The target was an Abi family protein from Paraburkholderia polaris.

Target sequence: MDDFQDGATFRLAVDFYDFDRALRLLVLDAIERIEVAVRVDVAHLLGRRHRLAHECAVLLDARFQHAERLKRYNDGVQKKAKEDFVAHHIQRYAGRMPIWVATETWDFGLLSKFYAGMKYGDQGRIAQCYGVDGPTLESRLRALNFVRNVSAHHSRL

Starting minibinder sequence: MKKEIMKAAVEFFKQEIIKAMADDDDDDDDDDREKTVNDILFLIAIYGPKSPYAKEFFNFFAELLR

Co-folded model of the target and the binder:
Amino acid sequence: MDDFQDGATFRLAVDFYDFDRALRLLVLDAIERIEVAVRVDVAHLLGRRHRLAHECAVLLDARFQHAERLKRYNDGVQKKAKEDFVAHHIQRYAGRMPIWVATETWDFGLLSKFYAGMKYGDQGRIAQCYGVDGPTLESRLRALNFVRNVSAHHSRL
Amino acid sequence: MKKEIMKAAVEFFKQEIIKAMADDDDDDDDDDREKTVNDILFLIAIYGPKSPYAKEFFNFFAELLR
């Protein structure tokens, strides 16, 4: 019987788990920093045009189903209405939160899809802050959402 | 030994991301998806370090992606 060989195999498995966990936590933190920056840029760019810009289809790309996106946003707000932060904002704004408040209720997936539904020129204005064009940032936000979901959902072999 | 385990963990993580992206869309090229994943992980490594502990992981990660 060779318990030391089993112990070495166990150590390798523990080391793999530790590195995997640490990597995922660092990735989630980096994605959060990007998410906050993009959220602020979207709210600032559109909010100066209309305080409810996220509900104004005319400010967004006509090719997208904005009625369905608005429904997803409204459904998300109702599901989060029990949270103290969301409940406070609903009461304060009579259920119609301005865009700089509304974006605080969005998850990354909704932010990514909202950016994808923005007009080409507005995408470009935001993307230049990151040194890329609008379609590139759109693709990277979509990819970051997958990375975030994988990092948060720890599927193990 | 530790560097080999770290490389394995990073590669496993990359393949999970590539698989998740492929399951979502039927028109993607596998080579384009891997390049996109590598670009995104590189950007995360650049923006991510918050602590001395994290710098070693991100430096190793950035080297692996280059």
């Amino acid at each position: 019987m060779d318990d030391f060989q089993d112990g070495a195999t166990f150590r390798l498995a523990v080391d793999f788990y530790d590195f995997d966990r640490a990597l995922r936590l660092l990735v989630l933190d980096a994605i959060e920093r990007i998410e906050v920056a993009v959220r602020v840029d979207v709210a600032h760019l559109l909010g100066r045009r209309h305080r409810l810009a996220h509900e104004c289809a005319v400010l967004l790309d006509a090719r997208f189903q904005h009625a369905e996106r608005l429904k997803r946003y409204n459904d998300g707000v109702q599901k989060k209405a029990k949270e103290d932060f969301v409940a406070h904002h609903i009461q304060r704004y009579a259920g119609r939160m301005p865009i700089w408040v509304a974006t605080e209720t969005w998850d990354f997936g909704l932010l990514s899809k909202f950016y994808a539904g923005m007009k080409y020129g507005d995408q470009g204005r935001i993307a230049q802050c990151y040194g890329v064009d609008g379609p590139t940032l759109e693709s990277r936000l979509r990819a970051l959402n997958f990375v975030r979901n994988v990092s948060a959902h720890h599927s193990r072999l | 030994m530790k560097k080999e385990i770290m490389k394995a963990a990073v590669e496993f993580f990359k393949q999970e991301i590539i698989k998740a992206m492929a399951d979502d869309d039927d028109d993607d090229d596998d080579d384009d998806r891997e390049k996109t994943v590598n670009d995104i992980l590189f950007l995360i490594a650049i923006y991510g370090p918050k602590s001395p502990y994290a710098k070693e992981f991100f430096n190793f990660f950035a080297e692996l992606l280059r």

All structures and effects described here came from computational prediction, and none was confirmed by experiment.

Trial 1 changed the binder's Leu43 to Phe and Ser51 to Ile, which was predicted to stabilize the complex. Leu43, in helix 2, had only grazed the target's Arg140, whereas the phenylalanine packed against Ile34, Tyr130 and Arg140. The loop residue Ile51 merely brushed the target's Arg33. The ring probably filled spare room, though its effect was not tested separately. Both replacements were kept.

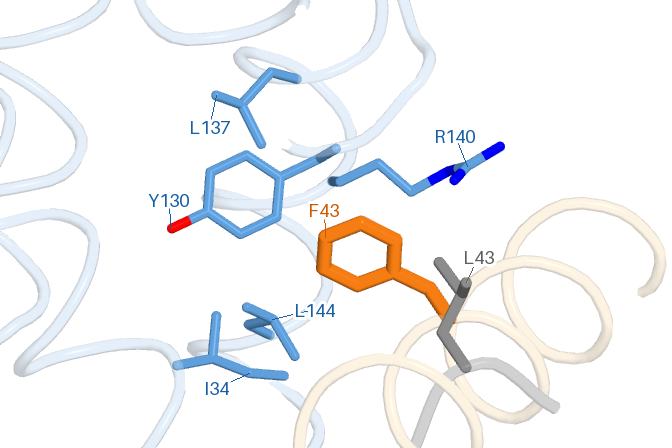
Binder Leu43 to Phe, with the old side chain in gray, the new one in orange and target residues, including Ile34, Tyr130 and Arg140, in blue. The close-ups each come from a single predicted structure, whose polar contacts are dashed; the description keeps to bonds found in a majority of the models.

In trial 2, Val10 to Arg with Tyr47 to Arg was expected to hurt badly. Val10, in helix 1, had rested on the target's Phe19. Tyr47, in helix 2, had packed against the target's Ile34 and Tyr130 and hydrogen bonded to the Tyr130 backbone. The variant could not be placed reliably on the target, perhaps because both largely nonpolar sites had received a charge.

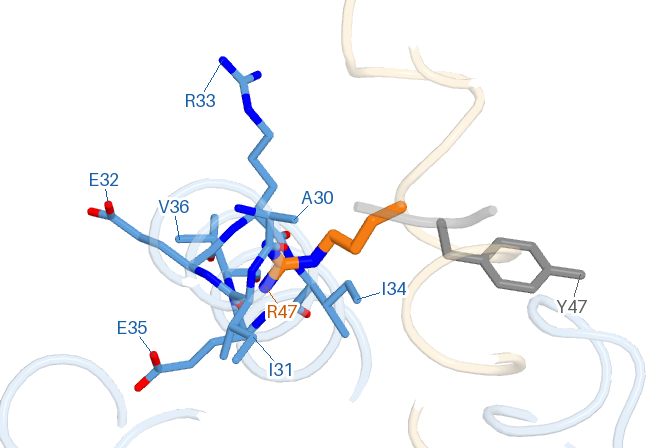
Binder Tyr47 to Arg, overlaid on the earlier design's pose, near target Ala30, Arg33 and Ile34.

Trial 3 paired Ala9 to Ser with Ile17 to Gln and was far inferior by the score. These helix 1 residues had covered hydrophobic surface on the target, Ala9 at Phe16 and Phe19, and Ile17 at Val147 and Val150. No trustworthy pose emerged. Burying polar groups without hydrogen bond partners is costly, which may have been the problem at either site.

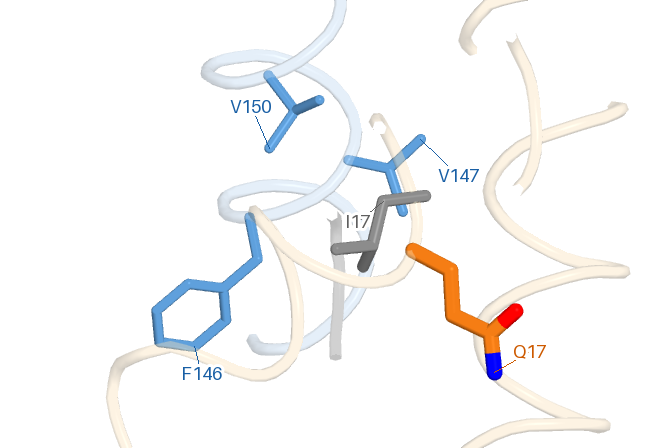
Binder Ile17 to Gln, overlaid on the earlier design's pose, beside target Phe146, Val147 and Val150.

Ala9 to Glu and Phe60 to Ile, in trial 4, were predicted to destabilize the complex severely. Phe60, in helix 3, had no consistent target contact, while Ala9 lay against the target's Phe16 and Phe19. The variant's placement was uncertain, but a glutamate would plausibly be too large and polar there, and might also be repelled by the target's Asp20.

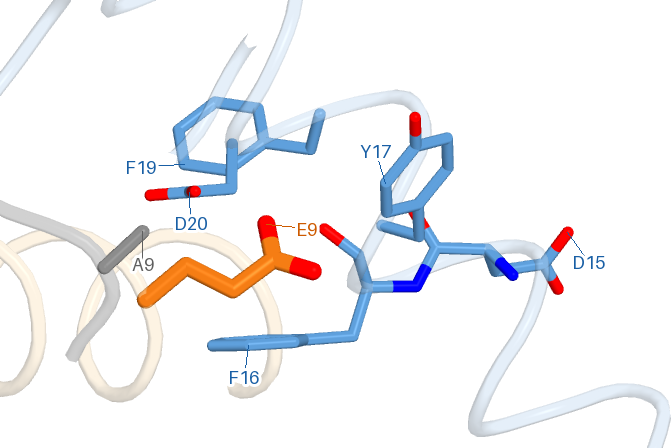
Binder Ala9 to Glu, with target Phe16, Phe19 and Asp20.

Trial 5 combined Met6 to Phe, Ile40 to Trp and Ile44 to Phe, and was expected to hurt greatly. Met6, in helix 1, had touched the target's Phe19. In helix 2, Ile40 had met the target's Arg140, Ala143, Leu144 and Val147, and Ile44 its Ile31, Leu144 and Val147. With no dependable pose to inspect, crowding by the larger rings was only a likely explanation.

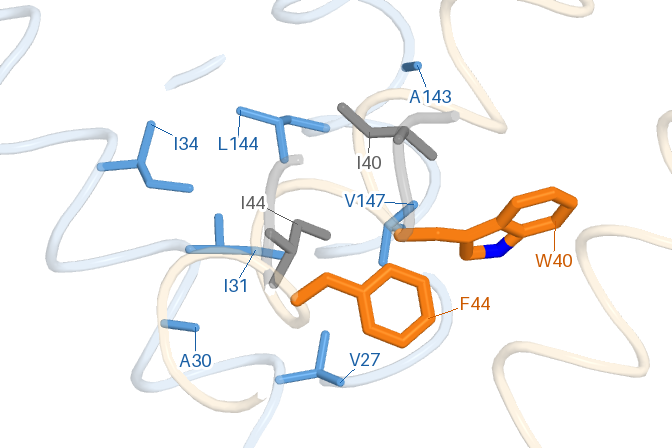
Binder Ile44 to Phe and Ile40 to Trp, overlaid on the earlier design's pose, with target Ile31, Ala143, Leu144 and Val147.

For trial 6, Ala9 to Phe, Lys50 to Asp and Phe57 to Thr gave a design far inferior by the score. The loop residue Lys50 had hardly reached the target's Arg33, and Phe57, in helix 3, had packed on its Leu26. Again the binder found no convincing position. Polar, charged and bulky replacements at position 9 had now all fared badly, suggesting a tight nonpolar space, though each came with other changes.

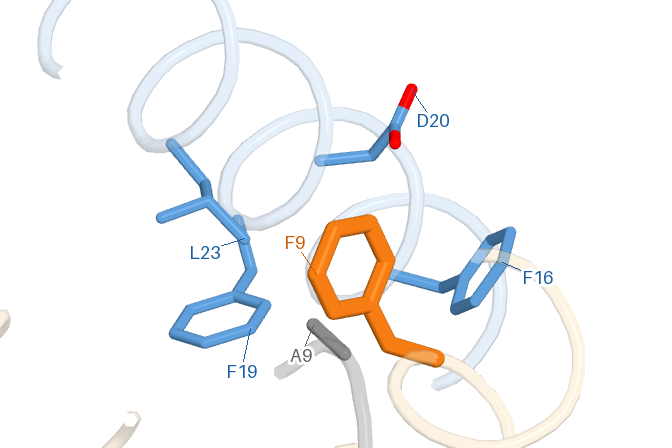
Binder Ala9 to Phe, with target Phe16, Phe19, Asp20 and Leu23.

Trial 7 changed Phe13 to Met and Glu16 to Gln, both in helix 1, and was predicted to destabilize the complex. Phe13 had spanned two target helices, touching Leu23, Arg24 and Val27 on one and Val147, Val150 and Ser151 on the other. Methionine reached only Leu23 and Arg24. Gln16 stayed against the target's Val150, but a neutral hydrogen bond replaced the salt bridge to Arg24. Either loss could have mattered.

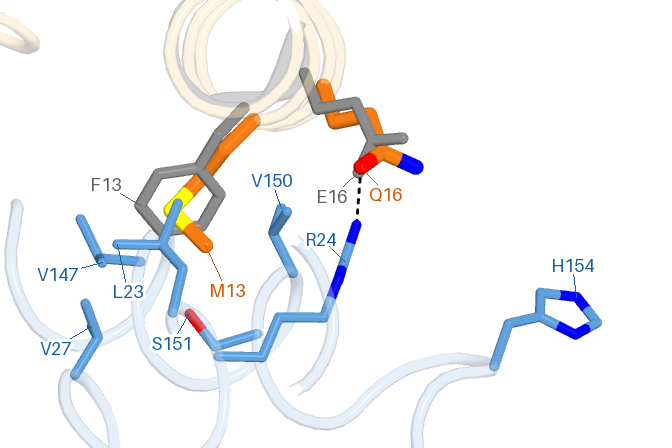
Binder Phe13 to Met and Glu16 to Gln, with target Leu23, Arg24, Val27, Val150 and Ser151.

In trial 8, Ile40 to Asp together with Phe60 to Tyr was expected to hurt severely. Phe60 had no lasting hold on the target, but Ile40 sat against its Arg140, Ala143, Leu144 and Val147. The variant's pose was unreliable. Even with an arginine nearby, a carboxylate probably suited this mostly hydrophobic patch poorly.

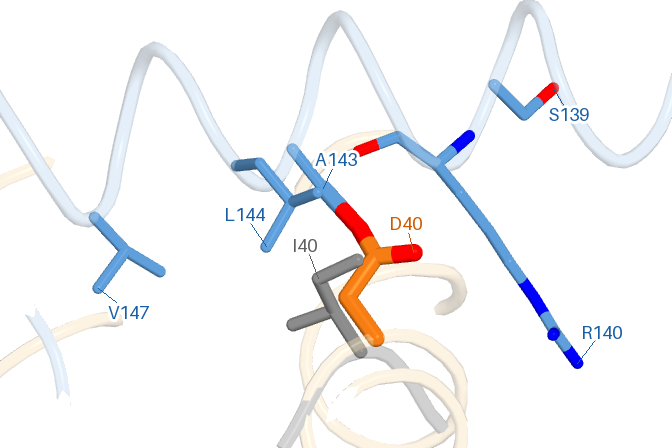
Binder Ile40 to Asp, with target Arg140, Ala143, Leu144 and Val147.

Trial 9, Phe12 to Arg with Ile40 to Thr, was superior by the score. In helix 1, Arg12 preserved the packing on the target's Phe16 and added a salt bridge to Asp20, although it also approached the positive Arg24. Thr40 retained the target's Ala143 and Leu144 while giving up Arg140 and Val147. Threonine is compact, uncharged and branched like isoleucine, which may explain why it was tolerated where tryptophan and aspartate apparently were not. Both replacements joined the best design so far.

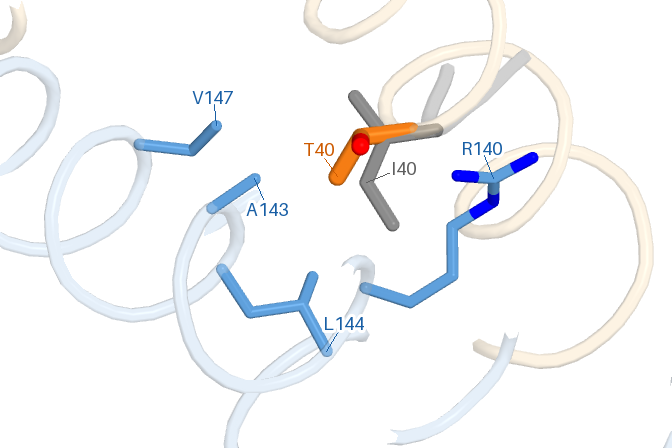
Binder Ile40 to Thr, with target Arg140, Ala143, Leu144 and Val147.

Thr36 to Glu, Ile46 to Glu and Tyr53 to Phe made up trial 10, and together they were expected to help. In helix 2, Thr36 had only skimmed the target's Ser139 and Ala143, whereas the longer glutamate hydrogen bonded to Ser139. Position 46, on the same helix, had no steady target contact before or after. In helix 3, Phe53 settled onto the target's Leu26, which the more polar tyrosine had scarcely touched. The gain could not be assigned to one replacement, and all three were carried forward.

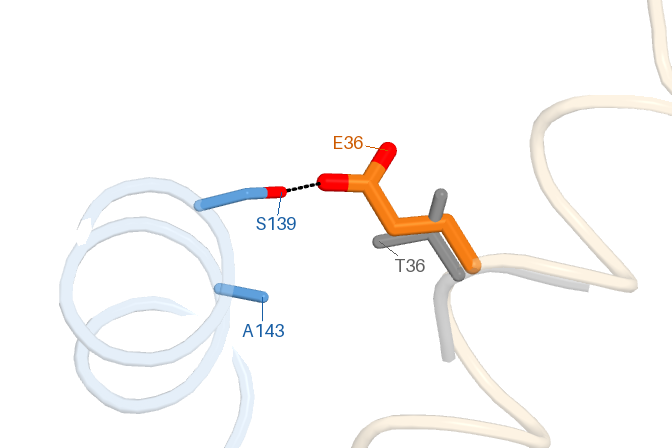
Binder Thr36 to Glu, with target Ser139 and Ala143.

Trial 11 introduced Ala54 to Gly and Phe57 to Tyr in helix 3 and was predicted to destabilize the complex. In the best design so far, Phe57 packed on the target's Phe19, Leu23 and Leu26, but tyrosine held only Leu26. Its hydroxyl may have been unwelcome on that nonpolar surface. Neither residue at position 54 steadily contacted the target, though glycine could have loosened the helix.

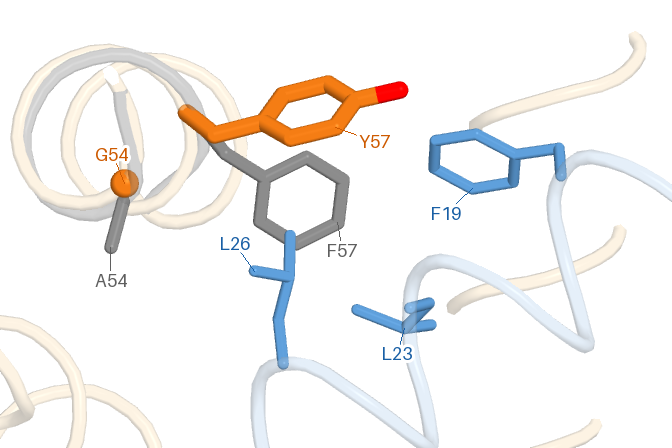
Binder Phe57 to Tyr and Ala54 to Gly, with target Phe19, Leu23 and Leu26.

With Ile5 to Leu and Phe13 to Leu, trial 12 was far inferior by the score. Near the start of helix 1, Leu5 kept the target's Asp15 and Phe16 but lost Leu12. Leu13 kept the target's Leu23 and Arg24 while losing Val27, Val150 and Ser151. As with methionine, a hydrophobic chain seemed unable to stand in for the ring that spanned both target helices.

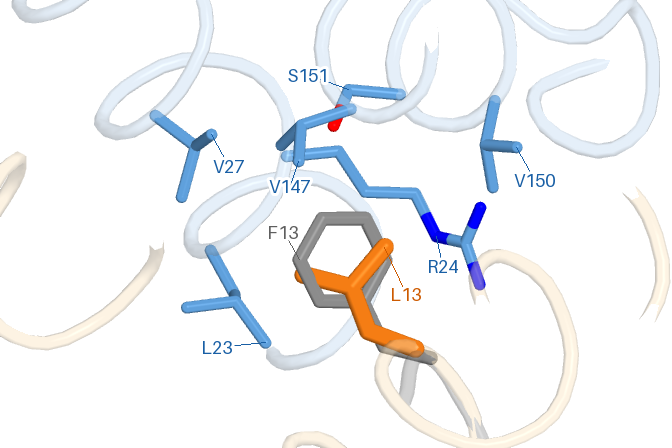
Binder Phe13 to Leu, with target Leu23, Arg24, Val27, Val150 and Ser151.

Trial 13 changed Arg12 to Gln and Asp39 to Val, a pair expected to hurt. Gln12 still packed on the target's Phe16 and removed the positive charge near Arg24, while the Asp20 salt bridge was already absent from the best design so far. In helix 2, Val39 touched the target's Arg140 but could not form the salt bridge that Asp39 had made. That lost charge pair was the likelier cause.

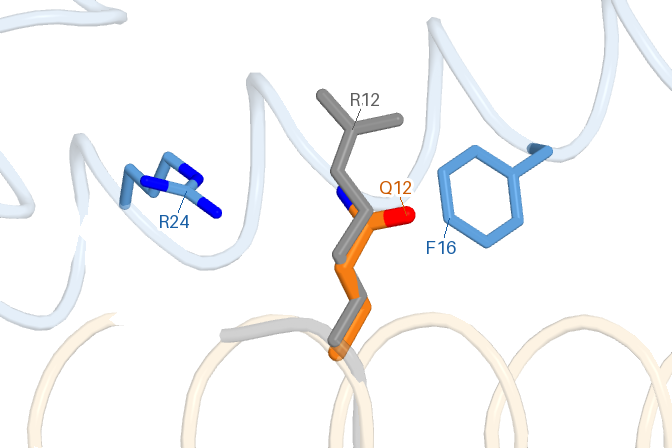
Binder Arg12 to Gln, with target Phe16 and Arg24.

In trial 14, Glu16 to Thr and Phe57 to Met were predicted to destabilize the complex strongly. Thr16 remained against the target's Val150 but made no salt bridge to Arg24. Met57 held the target's Leu26 and let go of Phe19 and Leu23. Both designs that removed the charge at position 16 had fallen behind, consistent with a useful salt bridge, although both also lost an aromatic ring elsewhere.

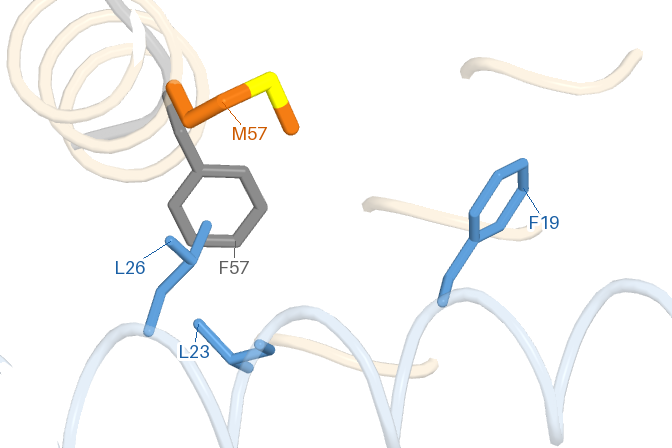
Binder Phe57 to Met, with target Phe19, Leu23 and Leu26.

Trial 15, Glu36 to Lys plus Phe61 to Asp, was inferior by the score. Lys36 lay against the target's Ala143 without the hydrogen bond to Ser139. In helix 3, Phe61 had covered the target's Leu23, which aspartate left, and the binder's Phe58 shifted from Leu26 and Ala30 toward Leu23. The lost hydrogen bond and the disturbed hydrophobic packing may both have contributed.

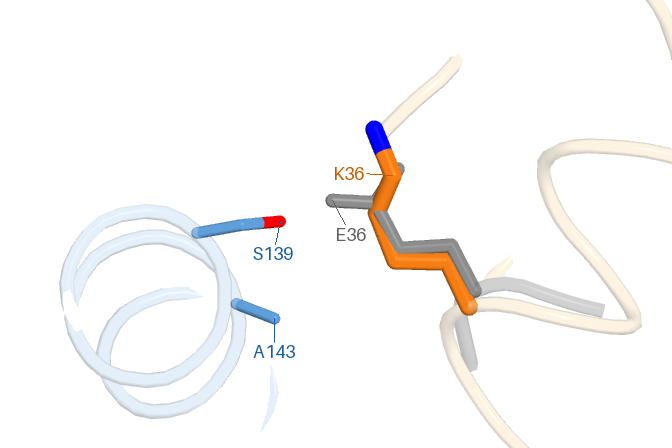
Binder Glu36 to Lys, with target Ser139 and Ala143.

Phe13 to Tyr and Phe57 to Leu, in trial 16, were expected to hurt a great deal. Tyr13 kept all of phenylalanine's contacts and added a hydrogen bond to the target's Ser151, so its contacts did not explain the drop. Leu57, however, lost the target's Phe19 and Leu23 and only grazed Leu26, while the binder's Phe58 slipped off Leu26 and Val27. This pointed toward helix 3 without clearing the tyrosine.

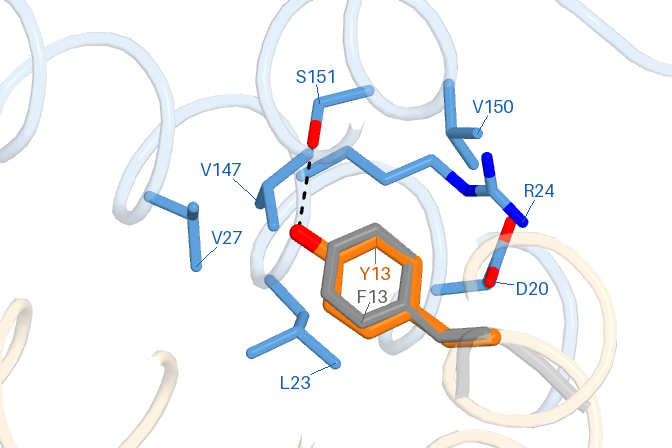
Binder Phe13 to Tyr, with target Leu23, Arg24, Val27, Val150 and Ser151.

Trial 17 changed Asp24 to Glu and Phe57 to Trp and was predicted to destabilize the complex. Glu24, in helix 1, touched the target's Phe146 just as aspartate had. Trp57 retained the target's Leu23 and Leu26 but missed Phe19. No alternative at position 57 had shown phenylalanine's reach, suggesting that its shape mattered more than bulk or hydrophobicity alone.

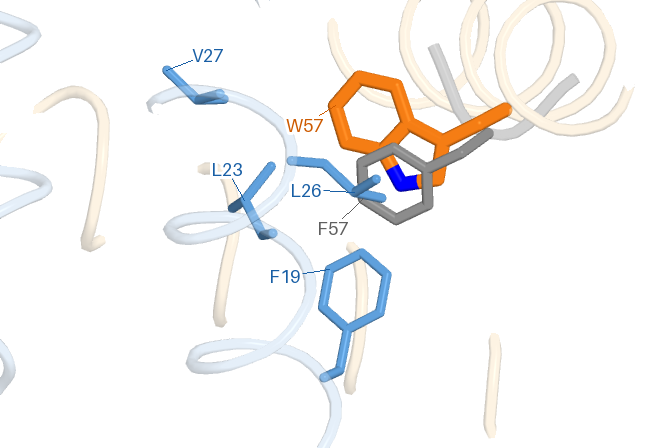
Binder Phe57 to Trp, with target Phe19, Leu23, Leu26 and Val27.

In trial 18, Ile5 to Arg with Val10 to Thr was expected to make little difference, and the pair was not adopted. Arg5 gave up the target's Leu12, Asp15 and Phe16, and Thr10 barely reached Phe19. The binder's Ala8, Ala9 and Arg12 also left Phe16, while its Leu64 picked up Phe19. The contacts did not readily explain the unchanged result, but the start of helix 1 appeared fairly forgiving.

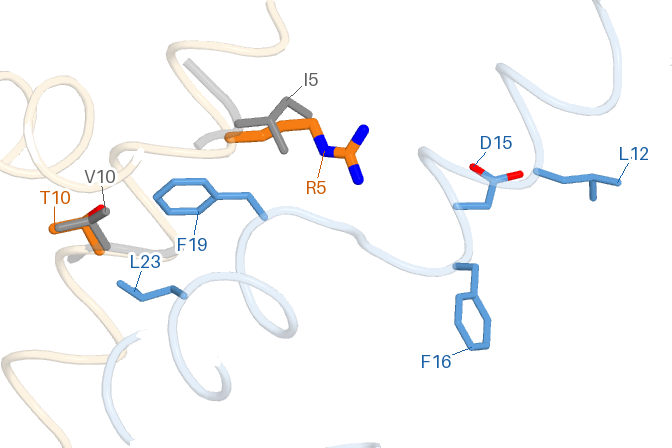
Binder Ile5 to Arg and Val10 to Thr, with target Leu12, Asp15, Phe16 and Phe19.

The overall best design came from trial 10 and carried Phe12 to Arg, Thr36 to Glu, Ile40 to Thr, Leu43 to Phe, Ile46 to Glu, Ser51 to Ile and Tyr53 to Phe. It was far superior to the starting design by the score, and its interface was predicted with confidence.

Final sequence: MKKEIMKAAVERFKQEIIKAMADDDDDDDDDDREKEVNDTLFFIAEYGPKIPFAKEFFNFFAELLR

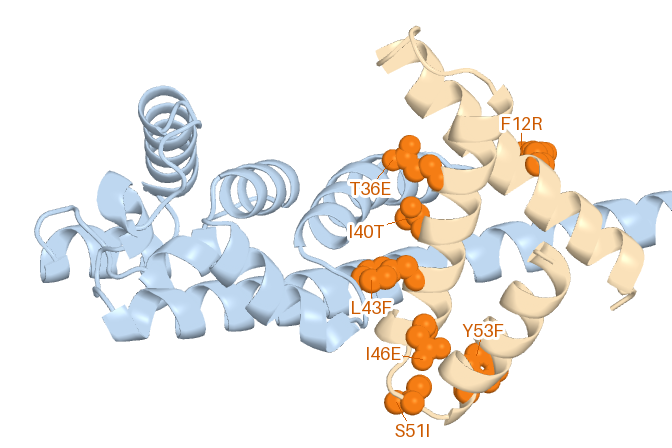
The whole final complex, with the target in pale blue, the binder in pale orange and side chains that differ from the start as orange spheres.

The predictions favored a binder that covered this target's hydrophobic helical surface with closely fitted side chains, though replacements were always tested in groups. Phenylalanine was preferred at binder position 13, between the target's Leu23 and Val150, and at 57, over its Phe19, Leu23 and Leu26. The binder's Phe43 and Tyr47 covered the target's Ile34 and Tyr130, and its Phe53, Phe58 and Phe61 extended the packing around Leu23 and Leu26. Binder position 9 appeared to need a small nonpolar residue, 17 and 44 aliphatic ones, and 40 something compact and uncharged.

Around this core, the favored design used acidic side chains, with Glu16 meeting the target's Arg24, Asp39 its Arg140 and Glu36 its Ser139. The predictions argued against removing those charges, placing charge or extra bulk at binder positions 9 and 40, or trading the phenylalanines at 13 and 57 for even closely related residues.